# Changing a minibinder against GemA

The target was the GemA protein from Pseudomonadota.

Target sequence: MSAAARKIQIARRQLGMDDDTYRAMLMRTVGATTSKGLTPRQIGRVLAELERLGFQPTSPRKAPAGRQTAEPAPERAALIGKINAQLAEAERTIAYADGMARRMFQVERVEWCDPDQLRRLVAALAYDAQRHGRTR

Starting binder sequence: SEAERERLRKTARRLRGKLLPMIRAKRKTSDNPAALSALEARVLSLASEIQSDDIAALEALNGYIEQRMESLQ

A model of the two together, with the target as the first chain:
């Protein structure tokens, strides 16, 4: 089962949709009676409709905070904090880092970067500081 | 192929660039501006998904944006 298809099932559970309501939504959205065999584009359309109906896809707020919550948020927050400290030390605004993200990853804003991209930004800013001899 | 991924990414960026102004315009006249602000934040967050190397994910992303645009019209 693809990640997108699994997200549809999570959304259905989160919204408490019974089978009849779900199938009606599928029919009016993509003309199908089941999510099996949907193309990726159709899956995207269904997810958009589920979000319009109230599905919140970014977080397991409805699911109990699970065992796996120990990982992503602390790393991301720490990396963003380090980038902000590096910018402050260099007397640059966030726009400088946004420009780096755009050049390096085609990502418009630092806050949209994933943790791997954020680690690369931290490294790039450290290298930039070293090249410019910033000790103070 | 890389050409297919690049084409899908360019399309997603273009559609997202069209969708953001539509959301902002609708918010000015909406009875539920909080919902449109939440949609704007969600659509802004799609930047990382546009970077995907997975063709199926990029196709799903385009379908998502298309559906949200259609529902605003």
């Amino acid at each position: 089962m693809s990640a997108a298809a699994r997200k549809i099932q999570i959304a259905r559970r989160q919204l408490g949709m019974d089978d009849d309501t779900y199938r009606a939504m599928l029919m009016r959205t993509v003309g199908a009676t089941t999510s099996k065999g949907l193309t990726p584009r159709q899956i995207g359309r269904v997810l958009a409709e589920l979000e319009r109906l109230g599905f919140q896809p970014t977080s397991p707020r409805k699911a109990p905070a699970g065992r796996q919550t120990a990982e992503p948020a602390p790393e991301r927050a720490a990396l963003i904090g380090k980038i902000n400290a590096q910018l402050a030390e260099a007397e640059r605004t966030i726009a400088y880092a946004d420009g780096m993200a755009r050049r390096m990853f085609q990502v418009e804003r630092v806050e949209w970067c994933d943790p791997d991209q954020l680690r690369r930004l931290v490294a790039a800013l450290a290298y930039d500081a070293q090249r410019h001899g910033r000790t103070r | 192929s890389e050409a297919e991924r690049e084409r899908l990414r360019k399309t997603a960026r273009r559609l997202r660039g069209k969708l953001l102004p539509m959301i902002r315009a609708k918010r000015k006249t909406s009875d539920n501006p909080a919902a449109l602000s939440a949609l704007e934040a969600r659509v802004l967050s799609l930047a990382s998904e546009i970077q995907s190397d997975d063709i199926a994910a990029l196709e799903a992303l385009n379908g998502y944006i298309e559906q949200r645009m259609e529902s605003l019209q």

All structures and binding effects described here were predicted computationally, not measured.

## Trial 1: E59D and Q67K

The E59D/Q67K variant of the binder was predicted to lose much of its affinity. On the binder's third helix, Q67 had hydrogen-bonded to target R45 and rested against R45 and A48, while binder E59 only grazed the target. The variant could not be placed reliably, perhaps because lysine brought positive charge beside an arginine. The starting design remained the incumbent, the best so far.

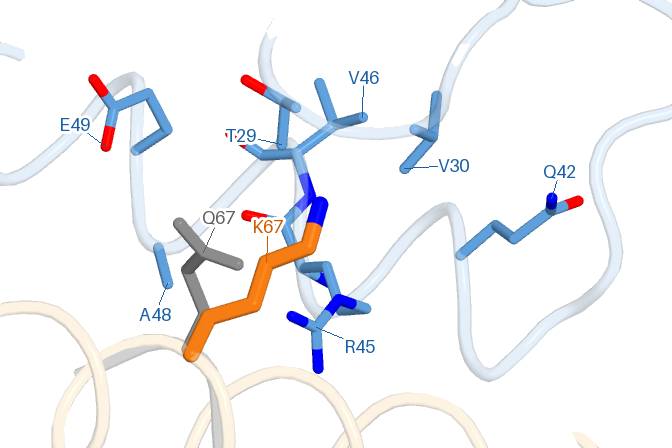
Q67K near target R45, A48 and E49, with the old side chain gray, the new one orange and target residues blue. The close-ups each come from a single predicted structure, whose polar contacts are dashed; the text goes by what most predictions agree on, which may be fewer bonds.

## Trial 2: K18E and L44K

Predicted annotation for K18E with L44K: strongly affinity-reducing. Neither binder residue, on the first and second helices respectively, had held a steady contact with the target. The contacts therefore did not explain why the variant lacked a dependable binding mode. It was discarded.

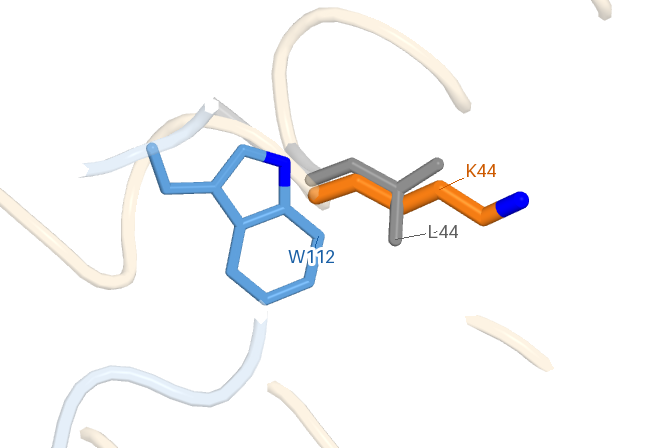
L44K, shown with target W112.

## Trial 3: L44H and E59V

Once L44H and E59V were made, the modelled interaction was severely undermined, and neither was kept. Binder L44 had no regular partner, and E59 only brushed target P40 and R41. Removing an acid near that arginine may have mattered, but such light contact explained little.

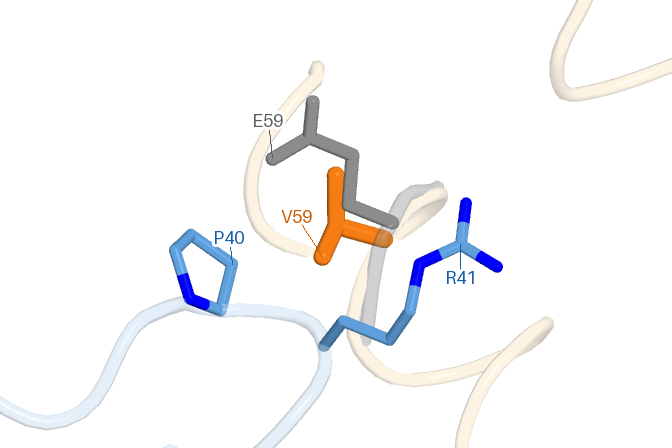
E59V beside target P40 and R41.

## Trial 4: R42K and E66T

Let's talk about R42K with E66T. The pair hurt predicted binding and was dropped. R42, on the binder's second helix, had formed a salt bridge with target E51, while E66, on the third, bridged to target R41 and R45. No trustworthy pose emerged. Lysine kept the charge but lacked arginine's broad hydrogen-bonding group, and threonine had no charge, so either could have been responsible.

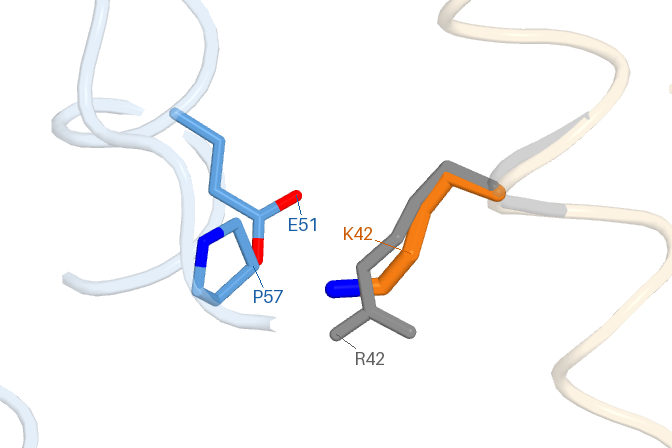
R42K with target E51 and P57.

## Trial 5: R42K and Y64M

What R42K and Y64M did, basically, was sharply reduce predicted binding. Y64, on the binder's third helix, had lain against target G44, L47, A48 and E51, hydrogen-bonding to the last. Methionine offered neither a ring nor a hydroxyl, so both replacements plausibly disturbed the hold on target E51. The variant's placement was uncertain, and the incumbent stayed.

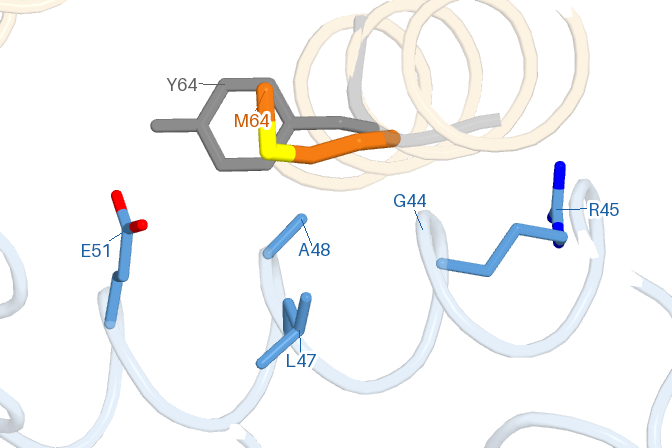
Y64M among target G44, L47, A48 and E51.

## Trial 6: R13K and R42L

The R13K/R42L variant lost a great deal of predicted affinity and was set aside. R13, on the binder's first helix, had made no lasting target contact. The likelier cause was leucine at binder position 42, which could not form a salt bridge with target E51, although no reliable pose confirmed this.

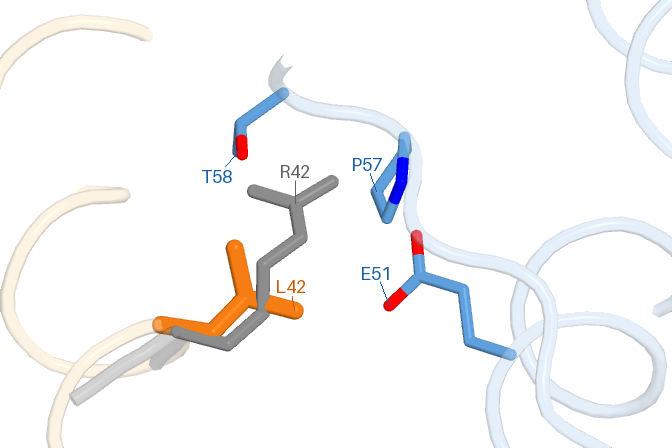
R42L near target E51, P57 and T58.

## Trial 7: R16F and R68P

Predicted annotation for R16F with R68P: strongly affinity-reducing. Binder R16 had no consistent partner, but R68 had leaned on target A48 and paired with E51. Proline removed that charge and, lacking a backbone amide hydrogen, may also have distorted the third helix. No convincing complex was found, and the incumbent held.

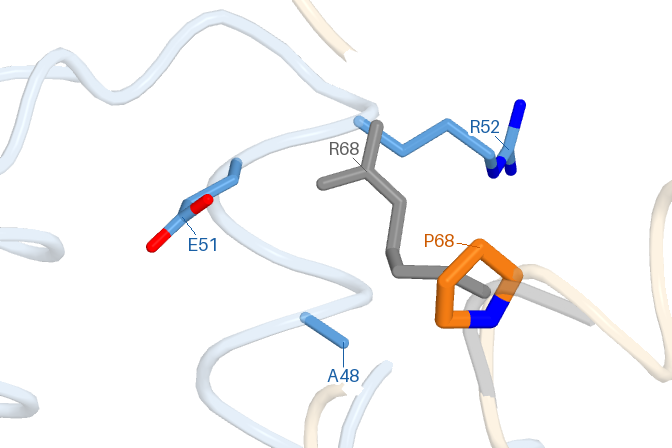
R68P beside target A48, E51 and R52.

## Trial 8: Q51R and E66R

Once Q51R and E66R were made, the computed interaction was greatly weakened, so both were rejected. Q51, on the binder's second helix, had not steadily engaged the target. Reversing the charge at binder position 66 probably turned attraction to target R41 and R45 into repulsion, though the new geometry was unresolved.

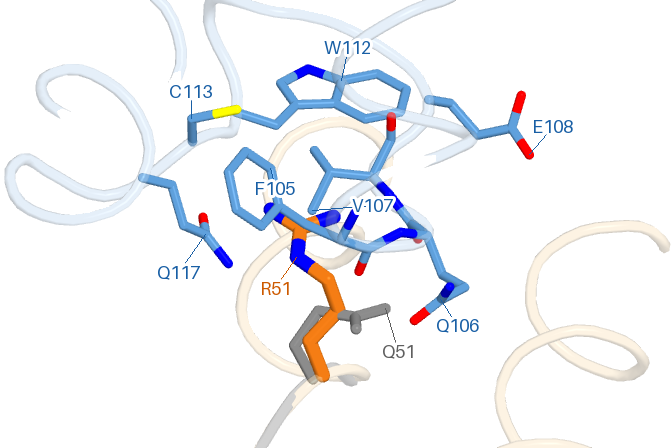
Q51R, shown with target F105, Q106, E108 and W112.

## Trial 9: G63S and Y64F

Consider G63S with Y64F. Together they badly hurt predicted binding, leaving no clear pose, and were dropped. Phenylalanine kept the ring of binder Y64 but lost the hydroxyl suited to bonding with target E51. Serine added bulk where binder G63 had skimmed target R41, G44 and R45. The two effects could not be separated.

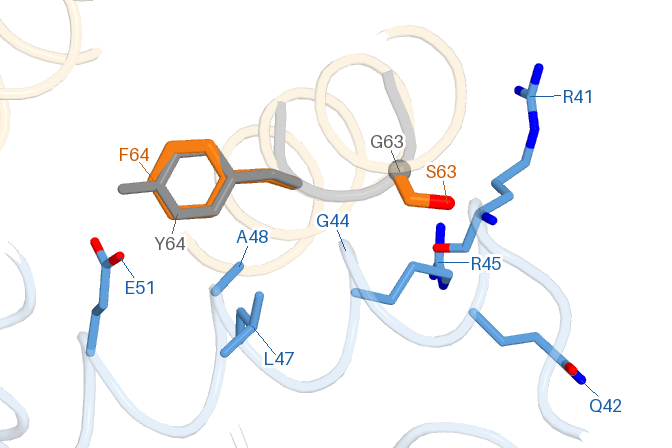
Y64F and G63S with target R41, G44, R45, L47 and E51.

## Trial 10: E66D and Q67D

What E66D and Q67D did was greatly boost predicted binding, and this variant became the incumbent. Binder D66 kept the salt bridge to target R41 but gave up R45. Binder D67 still lay against target R45 and A48, and exchanged glutamine's hydrogen bond for salt bridges to R45 and R52.

The pose shifted, settling binder R42 against target E51 and binder E59 against target P40, while bringing binder R68 near the like-charged target R52. Extra negative charge plausibly suited this arginine-rich surface, but neither replacement was tested alone.

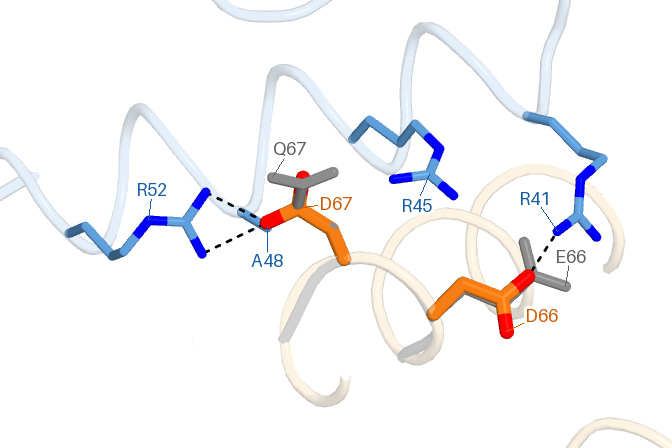
Q67D and E66D with target R41, R45, A48 and R52.

## Trial 11: G63Y and D67E

The G63Y/D67E variant was predicted to have far less affinity than the new incumbent, and had no well-defined pose. Tyrosine may have been too large for binder position 63, close to target G44. Glutamate kept the charge at position 67 but lengthened the side chain that had bridged to target R45 and R52. Neither was retained.

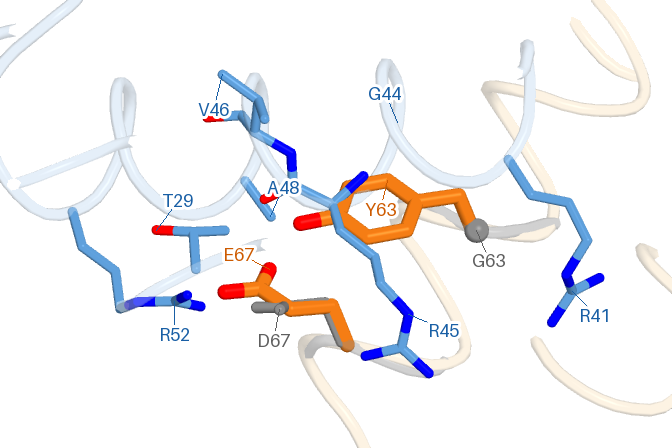
G63Y and D67E near target R41, G44, R45 and R52.

## Trial 12: N32A and D66Q

Predicted annotation for N32A with D66Q: strongly affinity-reducing. N32 sat in a binder loop without a stable target contact, whereas D66 had paired with target R41. Neutral glutamine could not sustain that salt bridge, a plausible reason why no firm placement emerged. The incumbent was unchanged.

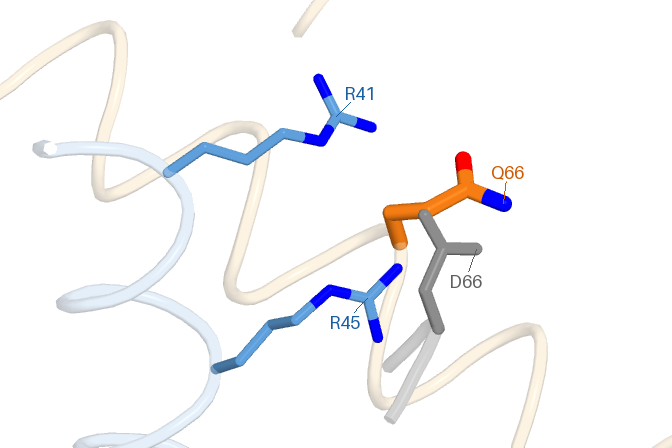
D66Q beside target R41 and R45.

## Trial 13: D67F and E70G

Once D67F and E70G were made, the predicted interaction was undermined. In a shifted pose, binder F67 packed against target T29, R45, A48 and E49, but the aspartate's salt bridges were gone. Further along the third helix, glycine erased the bridge from binder E70 to target R45, and binder E59 no longer rested on target P40. The new packing, and relief of binder R68's approach to target R52, apparently did not compensate. The variant was dropped.

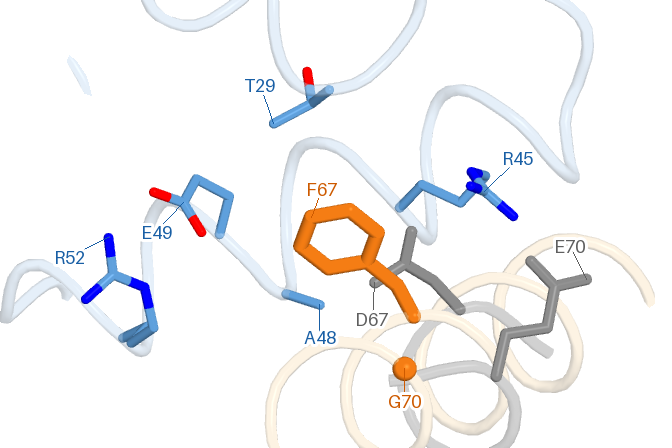
D67F and E70G with target T29, R45, A48, E49 and R52.

## Trial 14: A34L and G63W

Let's turn to A34L with G63W. The pair severely hurt predicted binding and was discarded. A34, on the binder's second helix, had no persistent target contact, so suspicion fell on tryptophan crowding target R41, G44 and R45. Without a credible pose, that remained an inference.

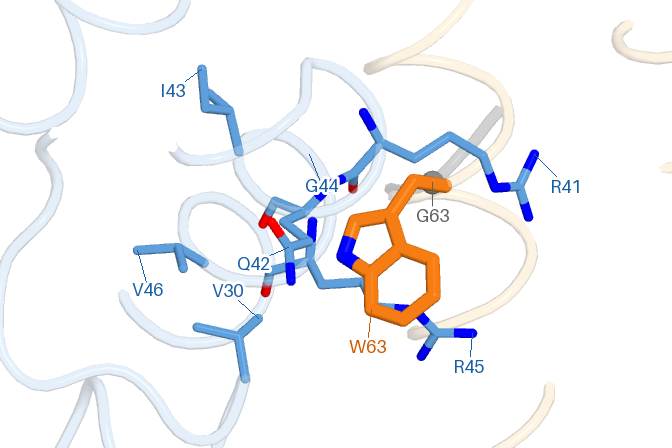
G63W among target R41, G44 and R45.

## Trial 15: D67A and R68F

What D67A and R68F did, basically, was cut predicted binding steeply. Binder A67 touched only target R45, and binder F68 lay against target A48 and R52. Both positions lost their salt bridges, and as the pose moved, binder R42 lost its packing against target E51. Nonpolar contact seemed a poor substitute for these interactions together, and the incumbent stayed.

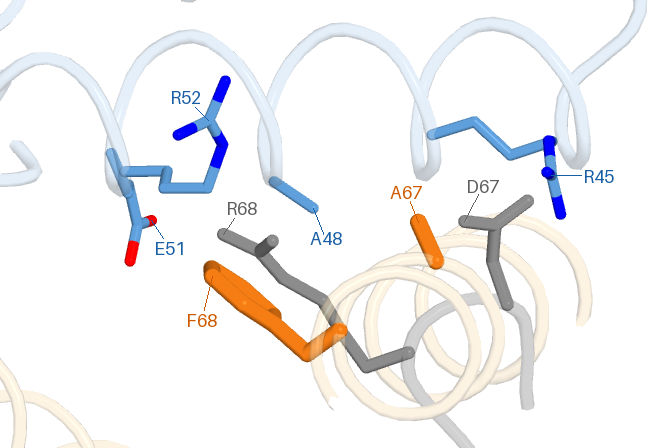
R68F and D67A with target R45, A48, E51 and R52.

## Trial 16: D31E and Y64N

The D31E/Y64N variant suffered a large loss of predicted affinity and was not kept. D31, in a binder loop, had no steady partner. Asparagine was probably too small and polar to reproduce binder Y64's packing across target G44, L47 and A48, though the variant could not be positioned with confidence.

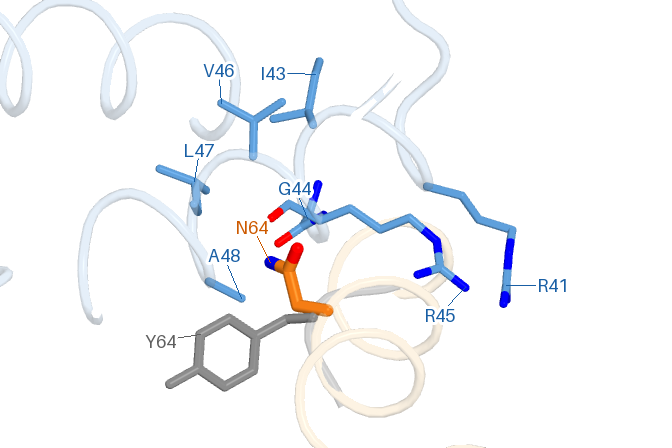
Y64N near target G44, L47 and A48.

## Trial 17: G63A and D67E

Predicted annotation for G63A with D67E: strongly affinity-reducing. No settled pose appeared, and the incumbent remained. Even a methyl group at binder position 63 may have crowded the target helix around G44. However, D67E was also present in trial 11, so a poorly fitting glutamate could have contributed to both losses.

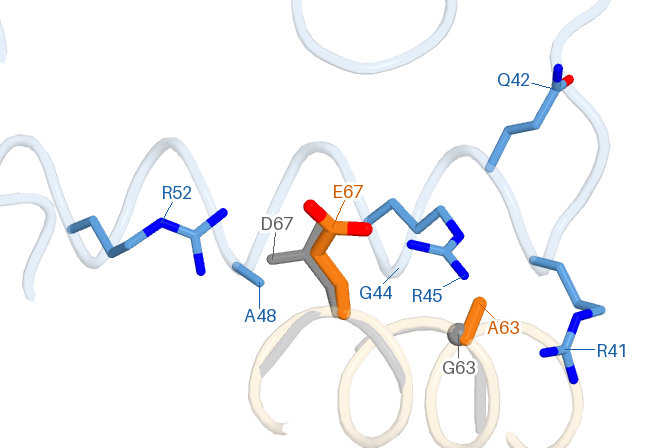
D67E and G63A with target R41, G44, R45 and R52.

## Trial 18: D66N and E70D

Once D66N and E70D were made, the modelled interaction was much weaker, and the pair was rejected. Asparagine resembled binder D66 in shape but lacked the charge that attracted target R41. Aspartate at binder position 70 kept its charge but may have fallen short of target R45. The pose was too uncertain to distinguish these explanations.

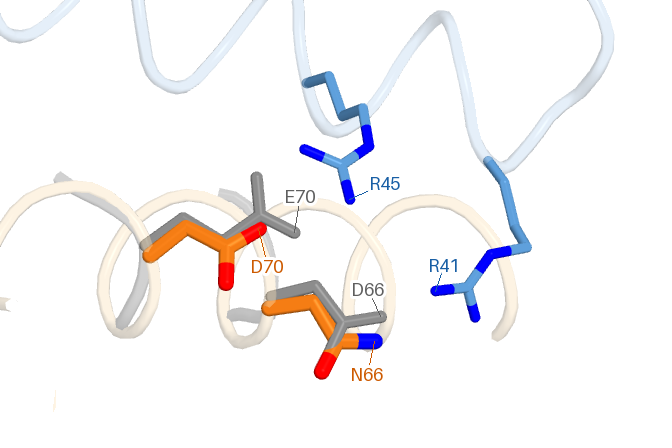
E70D and D66N beside target R41 and R45.

## Trial 19: L44K and D67G

Let's talk about L44K with D67G. The pair helped predicted binding, and the variant became the incumbent. Binder K44, like the leucine before it, made no steady target contact. Binder G67 only grazed target R45 and A48, giving up the salt bridges to R45 and R52.

The pose shifted, separating binder R68 from target R52 but loosening the packing of binder R42 and E59 against target E51 and P40, respectively. Reduced repulsion may have helped, yet the same relief had accompanied a loss in trial 13. The contacts did not fully explain the gain, and neither replacement could be credited alone.

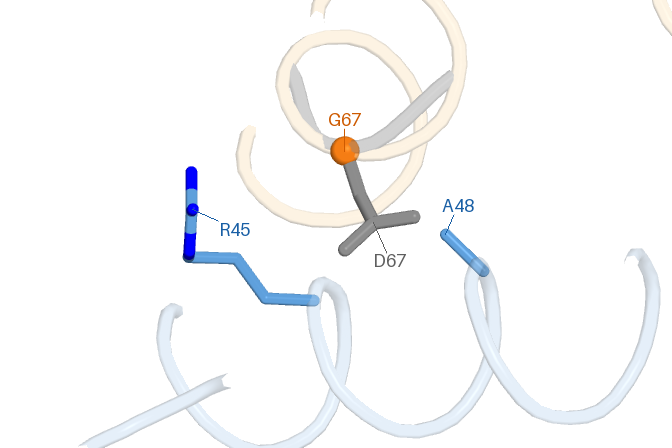
D67G beside target R45 and A48.

## The resulting design and what GemA wants

The best design overall came from trial 19. It carried L44K, E66D and Q67G relative to the start and was predicted to bind far better, with a confidently modelled interface.

Final binder sequence: SEAERERLRKTARRLRGKLLPMIRAKRKTSDNPAALSALEARVKSLASEIQSDDIAALEALNGYIDGRMESLQ

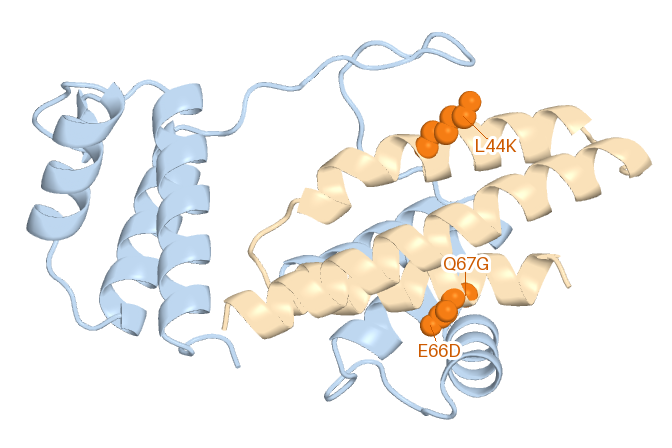
The whole final complex, with the target pale blue, the binder pale orange and side chains that differ from the start as orange spheres.

The predictions favored an interface carried mainly by the binder's third helix. At its center, tyrosine at position 64 covered target G44, L47 and A48 and hydrogen-bonded to E51. Arginines at binder positions 42 and 68 formed salt bridges with that same glutamate. The acidic binder residues D66 and E70 paired with target R41 and R45, respectively, while the small binder A56, never varied, rested on target P40.

Glycine was favored at binder position 63, where every variant with a larger residue fared far worse. Position 67 did not require a salt bridge: aspartate appeared in one improvement and glycine in the next.

Because replacements always came in pairs, these preferences remained inferences. Taken together, the predictions argued against adding bulk at binder position 63, replacing Y64 or the arginines facing target E51, removing the negative charge at binder position 66, or shortening E70.